# Nanobody variants against an AAA domain-containing protein

The target is an AAA domain-containing protein from Actinomycetota.

Target sequence: MSASETTVLAISLQKGGVGKTTTAINLGAALAELGFRTLIIDLDPQGNASSGLGVRPPEDAPTIADVLRREETLDSIIEPTAEKNLFVAPAPTGQMLAEVEAQLVAEMFPQPRLKDAIDACRDDWDYVLLDCPPTLGRLTVNAFMAADAILAPVQCQYFALEGLRDLSDVVKQVRSALNPNLEIAHYLLTMSEGSKKLSSEVEAELRSAYGDKVFRSSIPYNVKLAEAPSMERSVLKHASTSKGAKAYRDVAKELSHGRTPKAR

Starting nanobody, numbered sequentially along the chain: QVQLQESGGGLVQAGGSLRLSCAASGSSSKLNAMGWYRQAPGKQRELVAAIILDFLPNYANSVKGRFTISRDNAANTVYLQMNSLKPEDTAVYYCIVIRFLPGFNYDSYWGQGTQVTVSS

This is the structural model for those sequences.
């Protein structure tokens, strides 16, 4: 069944740390490098996944905002990146996603707008990565309704089990009411400058709470990860031999274990 | 069969406050969304505020900062605290509750409406 072959993965943080968009870009690039056709859907009002991969639609071009308003199809707005097998459905500039959020507020029953858009072209993709907004609002609910699973990047210095429980509670409600498939299936430990000594303690706590859902590989502190978006490319292209590039490749191999790209 | 009992409307001077309540009965399953719409004379019904999935309060721009929605799950009751009321808030306010069903379906239930009149 084609739906079981495409994985829609929402990348979401409980709070607005830096790692969500970095993970969307670099995990997406690593999956694409393995041969998987990979779409990043940029749902963040800042548009950093789009610009970090060099995709900047003109102000009057259709974007994900038009798809969420059901004025355009997802397929009609998808742009290639400079990286083979990696594509972006871009975020708009300015306040258009905030305006979409306000429009969605009027819906007492959340309409499955993003899910419907993805389902119309689902068979074209091996992976669809949703770069969710930093807040748990209506755009995020739409992403969770569309997702098969959630991947949660967890920064060492901001880790608190209570904070992850808040995300888990939201996910449980969406699962029970709107999307029975949904769970937080993956936790990705990420490190920032100055957190190296605390990483083993945080990792042990995370693994005690979440077990095999925690990736075996973690993302080390690496300045190349911060540099890559200004060069409009993933760290795999910006600094292919860096520790950051190796780490995301390892995570992609772990995530995609046992899968092969769809036949073309 | 879900039944709704609204209360708390009435006449108030501009700048004043009212608290609407809506108690739902007759449902053995969770009511996933509860909220309030209003309809002023000659205008279409518009969302005022809602709580979706117990964690997502939403407000119309015209009421943000002045109105606060809350719910008591044990009592299956939703409240709308309306502060700093203005004459343009004058409307019939309708409680709505929604039960989500499998397959992106839902049941909706509307209250009879309660009049809120704000005099200048």
């Amino acid at each position: 069944m084609s739906a079981s072959e495409t994985t829609v993965l929402a990348i979401s943080l409980q709070k607005g740390g830096v790692g969500k968009t970095t993970t969307a870009i670099n995990l997406g690039a690593a999956l694409a490098e393995l041969g998987f056709r990979t779409l990043i859907i940029d749902l963040d009002p800042q548009g950093n996944a789009s610009s970090g991969l060099g995709v900047r639609p003109p102000e009057d071009a259709p974007t994900i905002a038009d798809v969420l308003r059901r004025e355009e199809t997802l397929d009609s707005i998808i742009e290639p990146t400079a990286e083979k097998n990696l594509f972006v459905a871009p975020a708009p500039t300015g306040q258009m996603l905030a305006e979409v959020e306000a429009q969605l507020v009027a819906e007492m029953f959340p309409q499955p707008r993003l899910k419907d858009a993805i389902d119309a072209c689902r068979d074209d993709w091996d992976y669809v990565l949703l770069d969710c907004p930093p807040t748990l609002g209506r755009l995020t609910v739409n992403a969770f309704m569309a997702a098969d699973a959630i991947l949660a990047p967890v920064q060492c210095q901001y880790f608190a089990l209570e904070g992850l429980r808040d995300l888990s509670d939201v996910v449980k409600q969406v699962r029970s009411a709107l999307n029975p498939n949904l769970e937080i299936a993956h936790y990705l430990l990420t490190m920032s400058e100055g957190s190296k000594k605390l990483s083993s303690e945080v990792e042990a706590e995370l693994r005690s709470a979440y077990g095999d859902k925690v990736f075996r590989s973690s993302i080390p502190y690496n300045v190349k990860l911060a540099e890559a978006p200004s060069m409009e490319r993933s760290v795999l292209k910006h600094a292919s031999t860096s520790k950051g590039a190796k780490a995301y490749r390892d995570v992609a191999k772990e995530l995609s274990h046992g899968r092969t790209p769809k036949a073309r | 069969q879900v039944q709704l009992q609204e209360s708390g409307g009435g006449l108030v001077q501009a700048g004043g406050s009212l608290r609407l309540s809506c108690a739902a009965s007759g449902s053995s399953s969770k009511l996933n969304a509860m909220g309030w719409y209003r309809q002023a004379p000659g205008k279409q019904r518009e969302l005022v505020a809602a709580i979706i999935l117990d964690f997502l309060p939403n407000y119309a721009n015209s009421v943000k900062g002045r109105f606060t929605i809350s719910r008591d799950n044990a009592a299956n009751t939703v409240y709308l605290q309306m502060n700093s009321l203005k004459p343009e808030d004058t409307a019939v306010y309708y409680c709505i509750v929604i039960r989500f069903l499998p397959g992106f379906n839902y049941d909706s239930y509307w209250g009879q409406g309660t009049q809120v009149t704000v005099s200048s």

All structures and effects on binding described here are computed predictions, not measurements.

## 1. Position 55

What does serine do in place of the binder's Phe55, a CDR2 residue lying against the target's Val170 and Gln173? It is predicted to be harmless but brings no gain, so the starting design remains the running best. Serine forms a hydrogen bond to Gln173, which may offset the lost packing of the ring.

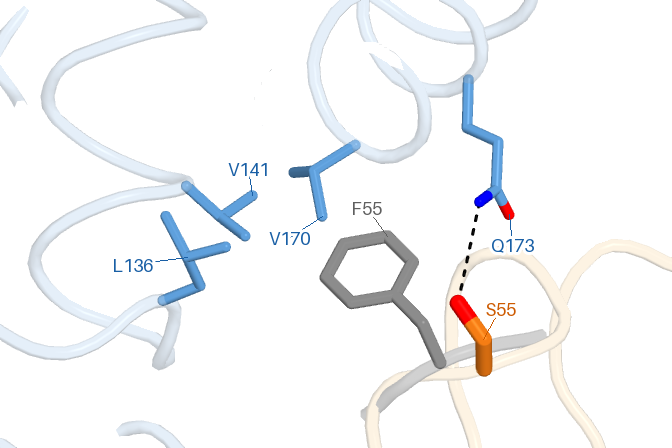
Serine (orange) in place of Phe55 (gray), with the target's Leu136, Val141, Val170 and Gln173 in blue. The close-ups each come from a single predicted structure, whose polar contacts are dashed; the description keeps to bonds found in a majority of the models.

## 2. Position 58

The binder's Asn58, also in CDR2, rests on the target's Val105, so how does serine fare in its place? The predicted effect is positive, and this mutant becomes the running best. Serine touches the same valine, so the contacts do not explain the gain.

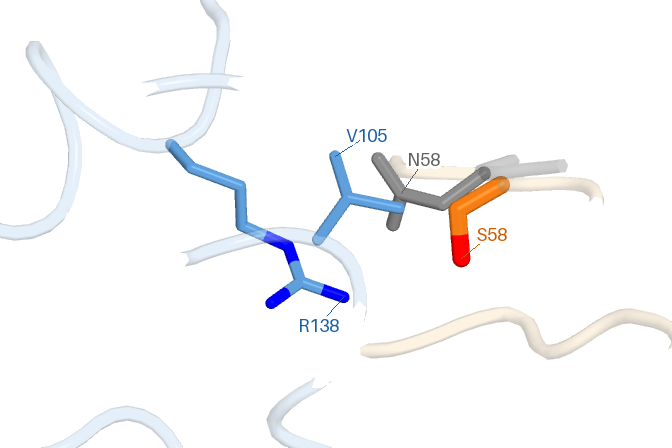
Serine in place of Asn58, with the target's Val105 and Arg138.

## 3. Position 57

What comes of isoleucine in place of Pro57, a CDR2 residue with no lasting target contact? The replacement is predicted to be helpful and joins Ser58 in the running best. Isoleucine makes no steady contact either, but the binder's Phe55 now reaches the target's Val141. Removing proline's backbone constraint may let the loop settle differently.

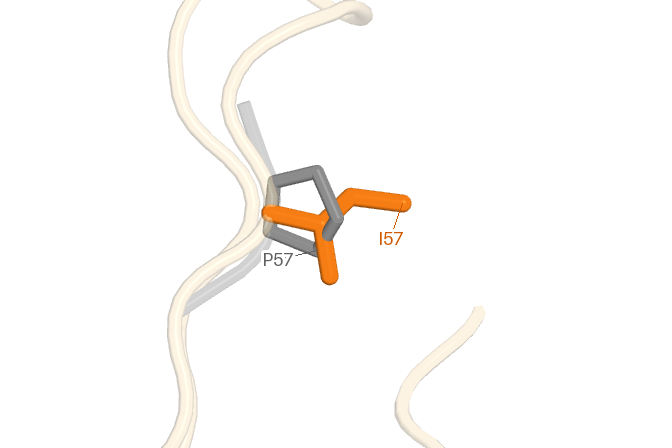
Isoleucine in place of Pro57, with no target residue near enough to show.

## 4. Position 53

In CDR2, the backbone of Leu53 hydrogen-bonds to the target's Gln173. What happens with tyrosine in its place? The predicted effect is strongly negative, and leucine stays.

Tyrosine bonds to the backbone of Gln173 and lies against that residue and the target's Leu178, while the binder's Leu47 loses the target's Ala106. Making room for the larger ring may shift the binder unfavorably.

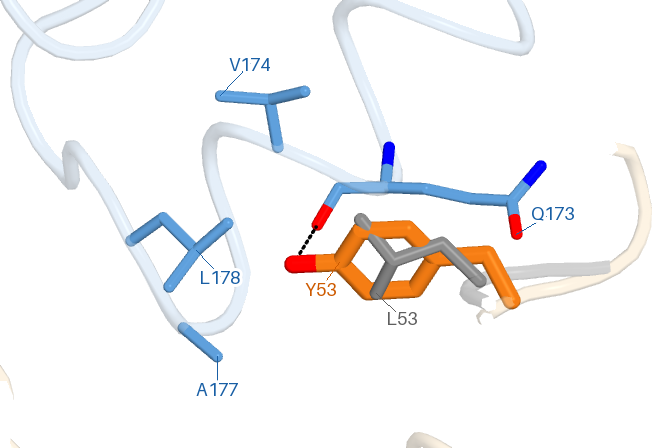
Tyrosine in place of Leu53, with the target's Gln173, Val174, Ala177 and Leu178.

## 5. Position 104

How does the binder respond to serine in place of Phe104, whose ring extends from CDR3 to the target's Phe109, Pro112, Lys115 and Met145? The predicted effect is neutral, and the running best is unchanged.

Serine keeps only Phe109, and the binder's framework residue Tyr37 loses its contacts with the target's Ala106 and Met108. The ring apparently contributes less than its many neighbors suggest.

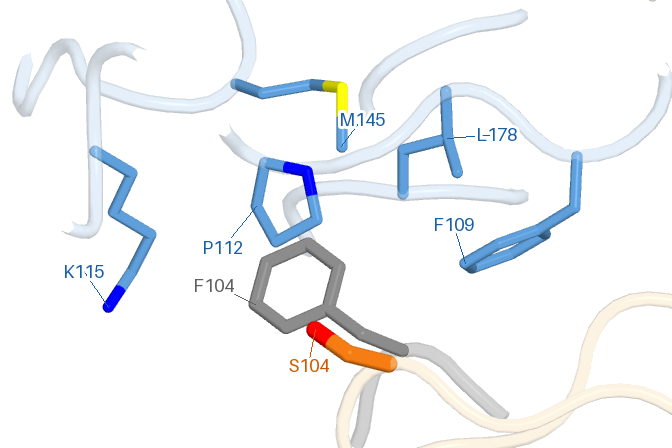
Serine in place of Phe104, with the target's Phe109, Pro112, Lys115 and Met145.

## 6. Position 56

What follows from threonine in place of Leu56, which in CDR2 meets the target's Gly137, Arg138 and Val141? This is predicted to be harmful and is not kept. Threonine retains Gly137 and Arg138 but not Val141, and the binder's Tyr37 loses its hydrogen bond to the target's Ala106 backbone. A shorter, more polar side chain probably covers this patch less well.

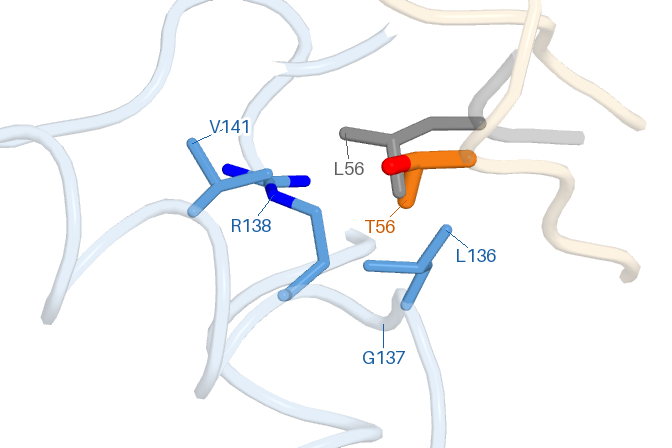
Threonine in place of Leu56, with the target's Leu136, Gly137, Arg138 and Val141.

## 7. Position 35

Gly35 in CDR1 only grazes the target's Met108. What does threonine do in its place? The predicted effect is negative, so glycine remains.

Threonine presses against Met108, but the binder's Leu47 parts from the target's Val105 and Ala106, and the binder's Tyr37 loses its bond to Ala106. The added bulk may keep the framework from seating closely.

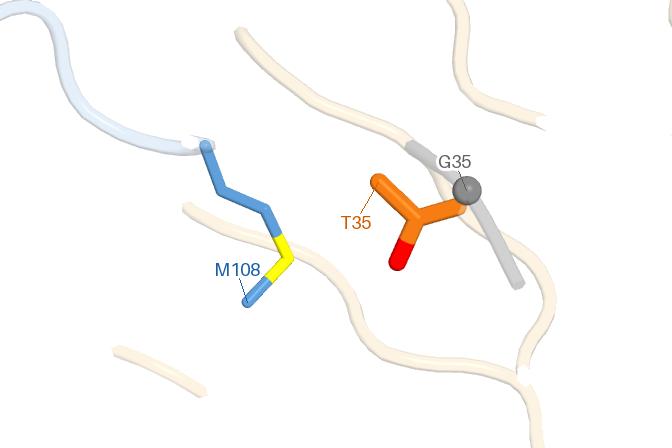
Threonine in place of Gly35, with the target's Met108.

## 8. Position 106

What is the effect of phenylalanine in place of Tyr106, a CDR3 residue that leans on the target's Phe109? It is predicted to be harmless, though it is not carried forward. The ring still meets Phe109, suggesting that the hydroxyl is dispensable. The binder's Tyr37 loses the target's Ala106 and Met108 at no evident cost.

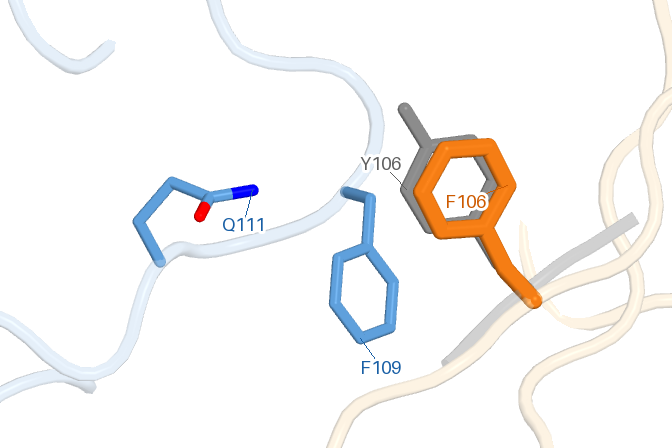
Phenylalanine in place of Tyr106, with the target's Phe109 and Gln111.

## 9. Position 104

How does leucine fare in place of the binder's Phe104, amid the target's Phe109, Pro112, Lys115 and Met145? The predicted effect is neutral, and phenylalanine stays. Leucine holds Phe109 and Pro112 and trades the others for the target's Leu178. Together with the serine mutant, this suggests that the position needs no aromatic ring.

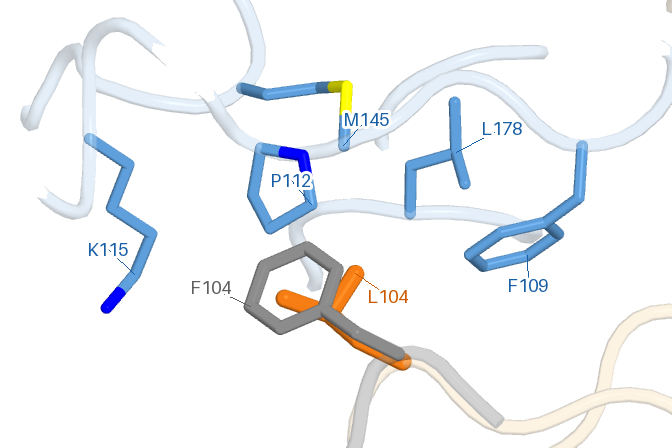
Leucine in place of Phe104, with the target's Phe109, Pro112, Lys115, Met145 and Leu178.

## 10. Position 98

Ile98 in CDR3 sits against the target's Met108, so what happens with lysine in its place? The replacement is predicted to be harmless, leaving the running best as it is.

Lysine still touches Met108, plausibly through its hydrocarbon stem. The binder's Ser58 gains a hydrogen bond to the target's Val105 backbone, which may balance contacts lost by framework residues Tyr37 and Leu47.

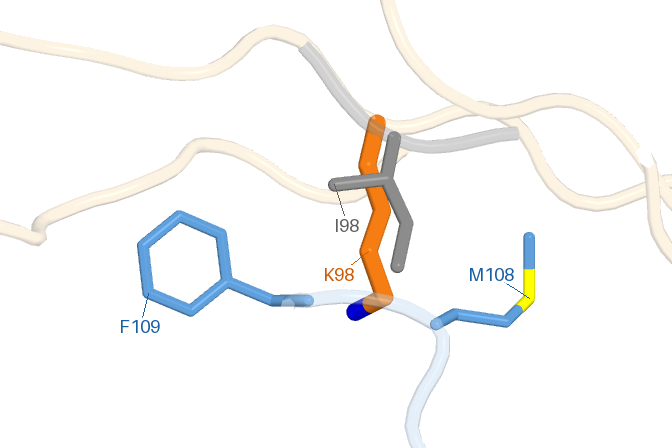
Lysine in place of Ile98, with the target's Met108 and Phe109.

## 11. Position 53

What does aspartate do in place of the binder's Leu53, whose backbone bonds to the target's Gln173? It is predicted to be very harmful and is dropped.

Aspartate touches Gln173 without that bond, and the binder's Ile52 and Phe55 lose the target's Met108 and Val141, respectively. A charge probably suits this largely nonpolar helix face poorly. Given the tyrosine result, both shape and polarity seem to matter.

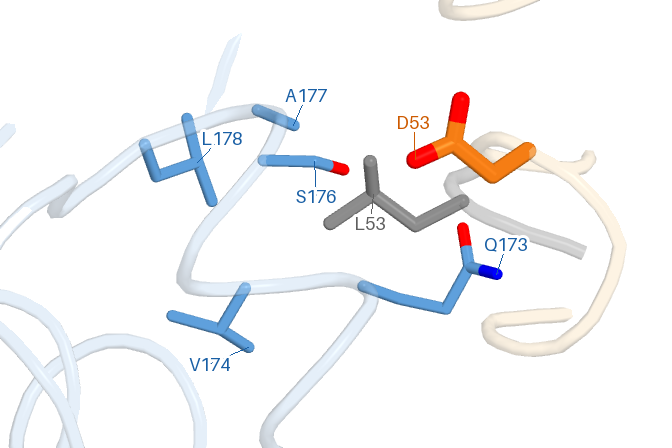
Aspartate in place of Leu53, with the target's Gln173, Val174, Ser176, Ala177 and Leu178.

## 12. Positions 58 and 98

The binder's Ser58 touches the target's Val105 and hydrogen-bonds to its Arg138, while the binder's Ile98 meets the target's Met108. What comes of asparagine in place of Ser58 together with glutamine in place of Ile98? The pair is predicted to be helpful and enters the running best, returning position 58 to its starting residue.

Both new residues keep those contacts. The binder's Ala33 now reaches Met108, and its Tyr37 switches its hydrogen bond from the target's Ala106 backbone to that of Met108. Meanwhile, the binder's Ile52 and Phe100 lose the target's Pro110 and Ala177, respectively. A closer fit around Met108 may explain the gain, but neither replacement can be credited alone.

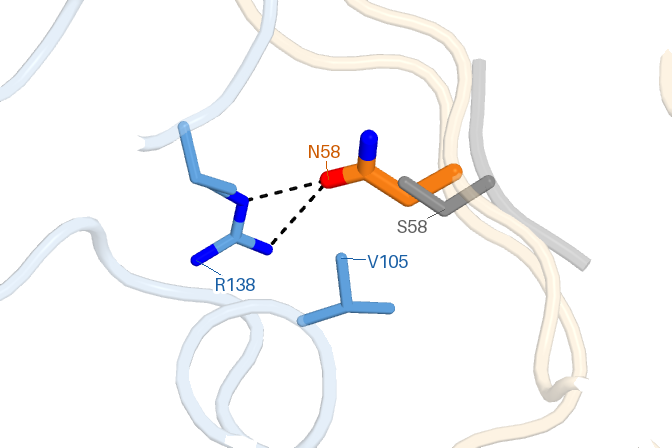
Asparagine in place of Ser58, with the target's Val105 and Arg138.

## 13. Position 35

How does the binder respond to lysine in place of Gly35, which just brushes the target's Met108? The predicted effect is strongly negative, and glycine is retained.

The binder's Lys35 and Gln98 both bond to the Met108 backbone, but its Tyr37 no longer does, and its Ala33 and Leu47 lose contacts. As with threonine, a side chain here seems to crowd Met108, and new hydrogen bonds do not compensate.

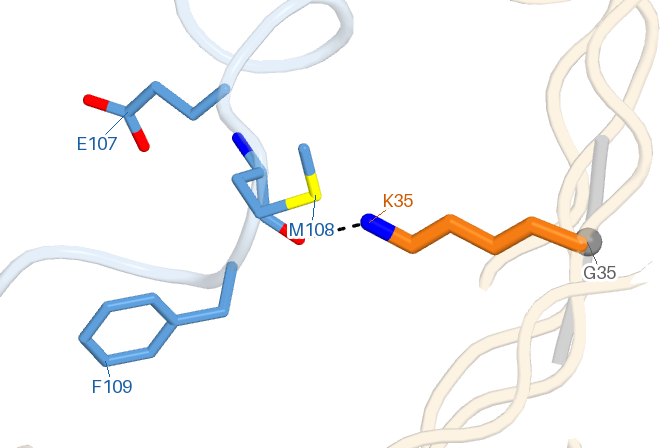
Lysine in place of Gly35, with the target's Glu107, Met108 and Phe109.

## 14. Position 100

What follows from isoleucine in place of Phe100, a CDR3 residue nestled among the target's Phe109, Pro110 and Leu178? This mutant is predicted to be very harmful and is set aside.

Isoleucine touches the target's Phe109 and Ala177 but misses Pro110 and Leu178. The target's Met108 also loses its contact with the binder's Ala33 and its bond to the binder's Tyr37. The broad ring probably bridges the target's loop and helix better than a branched chain can.

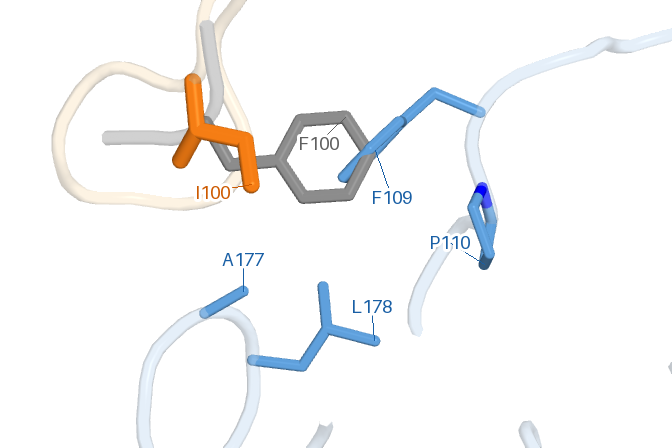
Isoleucine in place of Phe100, with the target's Phe109, Pro110, Ala177 and Leu178.

## 15. Position 56

In the running best, the binder's Leu56 lies over the target's Gly137. What does alanine do in its place? The predicted effect is strongly negative, so leucine stays.

Alanine still meets Gly137, while the binder's Leu47 and Phe55 lose the target's Met108 and Gln173, respectively, and other contacts appear. As with threonine, a smaller side chain may support CDR2 less well against the target.

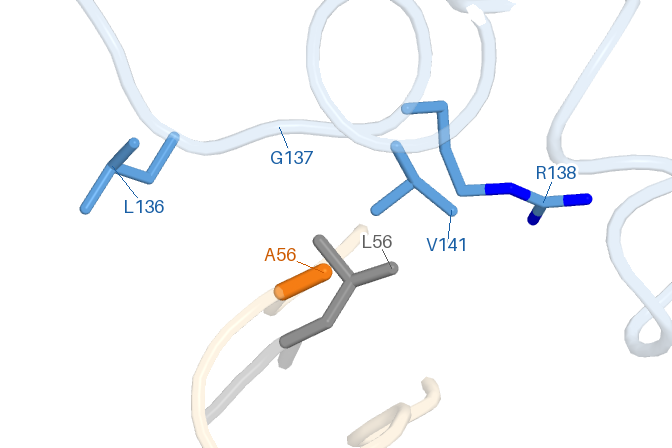
Alanine in place of Leu56, with the target's Leu136, Gly137, Arg138 and Val141.

## 16. Position 98

What happens with leucine in place of the binder's Gln98, which touches the target's Met108? It is predicted to be harmless, and the running best keeps glutamine. Leucine reaches the target's Phe109 as well as Met108, perhaps offsetting the loss of the bond from the binder's Tyr37 to the Met108 backbone.

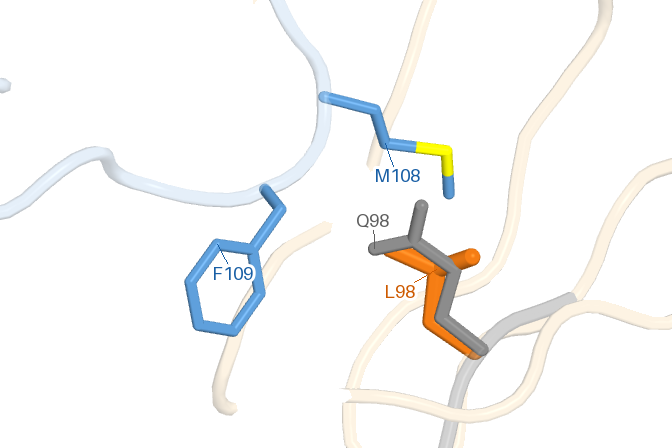
Leucine in place of Gln98, with the target's Met108 and Phe109.

## The overall best and what the target wants

Mutant 12 is the overall best. It differs from the start by isoleucine in place of Pro57 and glutamine in place of Ile98, and its confidently modelled interface is predicted to be far better.

Final sequence: QVQLQESGGGLVQAGGSLRLSCAASGSSSKLNAMGWYRQAPGKQRELVAAIILDFLINYANSVKGRFTISRDNAANTVYLQMNSLKPEDTAVYYCIVQRFLPGFNYDSYWGQGTQVTVSS

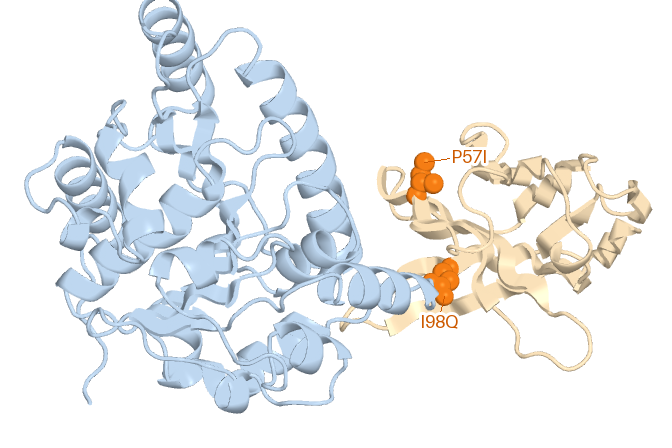
The final complex, with the target pale blue, the binder pale orange and the side chains that differ from the start as orange spheres.

The predictions favor a binder that cradles the target's Met108, here with Ala33, Tyr37, Leu47, Ala50, Ile52, Ile96 and Gln98, while Gly35 leaves room. They also favor phenylalanine at binder position 100, spanning the target's Phe109, Pro110 and Leu178. In CDR2, they prefer leucine at 53 against the helix bearing the target's Gln173, leucine at 56 over the target's Gly137, and isoleucine over proline at 57.

Binder positions 55, 98, 104 and 106 tolerate the replacements tried, and the choice between serine and asparagine at 58 remains unsettled. The changes to avoid, by these predictions, are added bulk at 35, a large ring or negative charge at 53, a shorter side chain at 56 and loss of the ring at 100.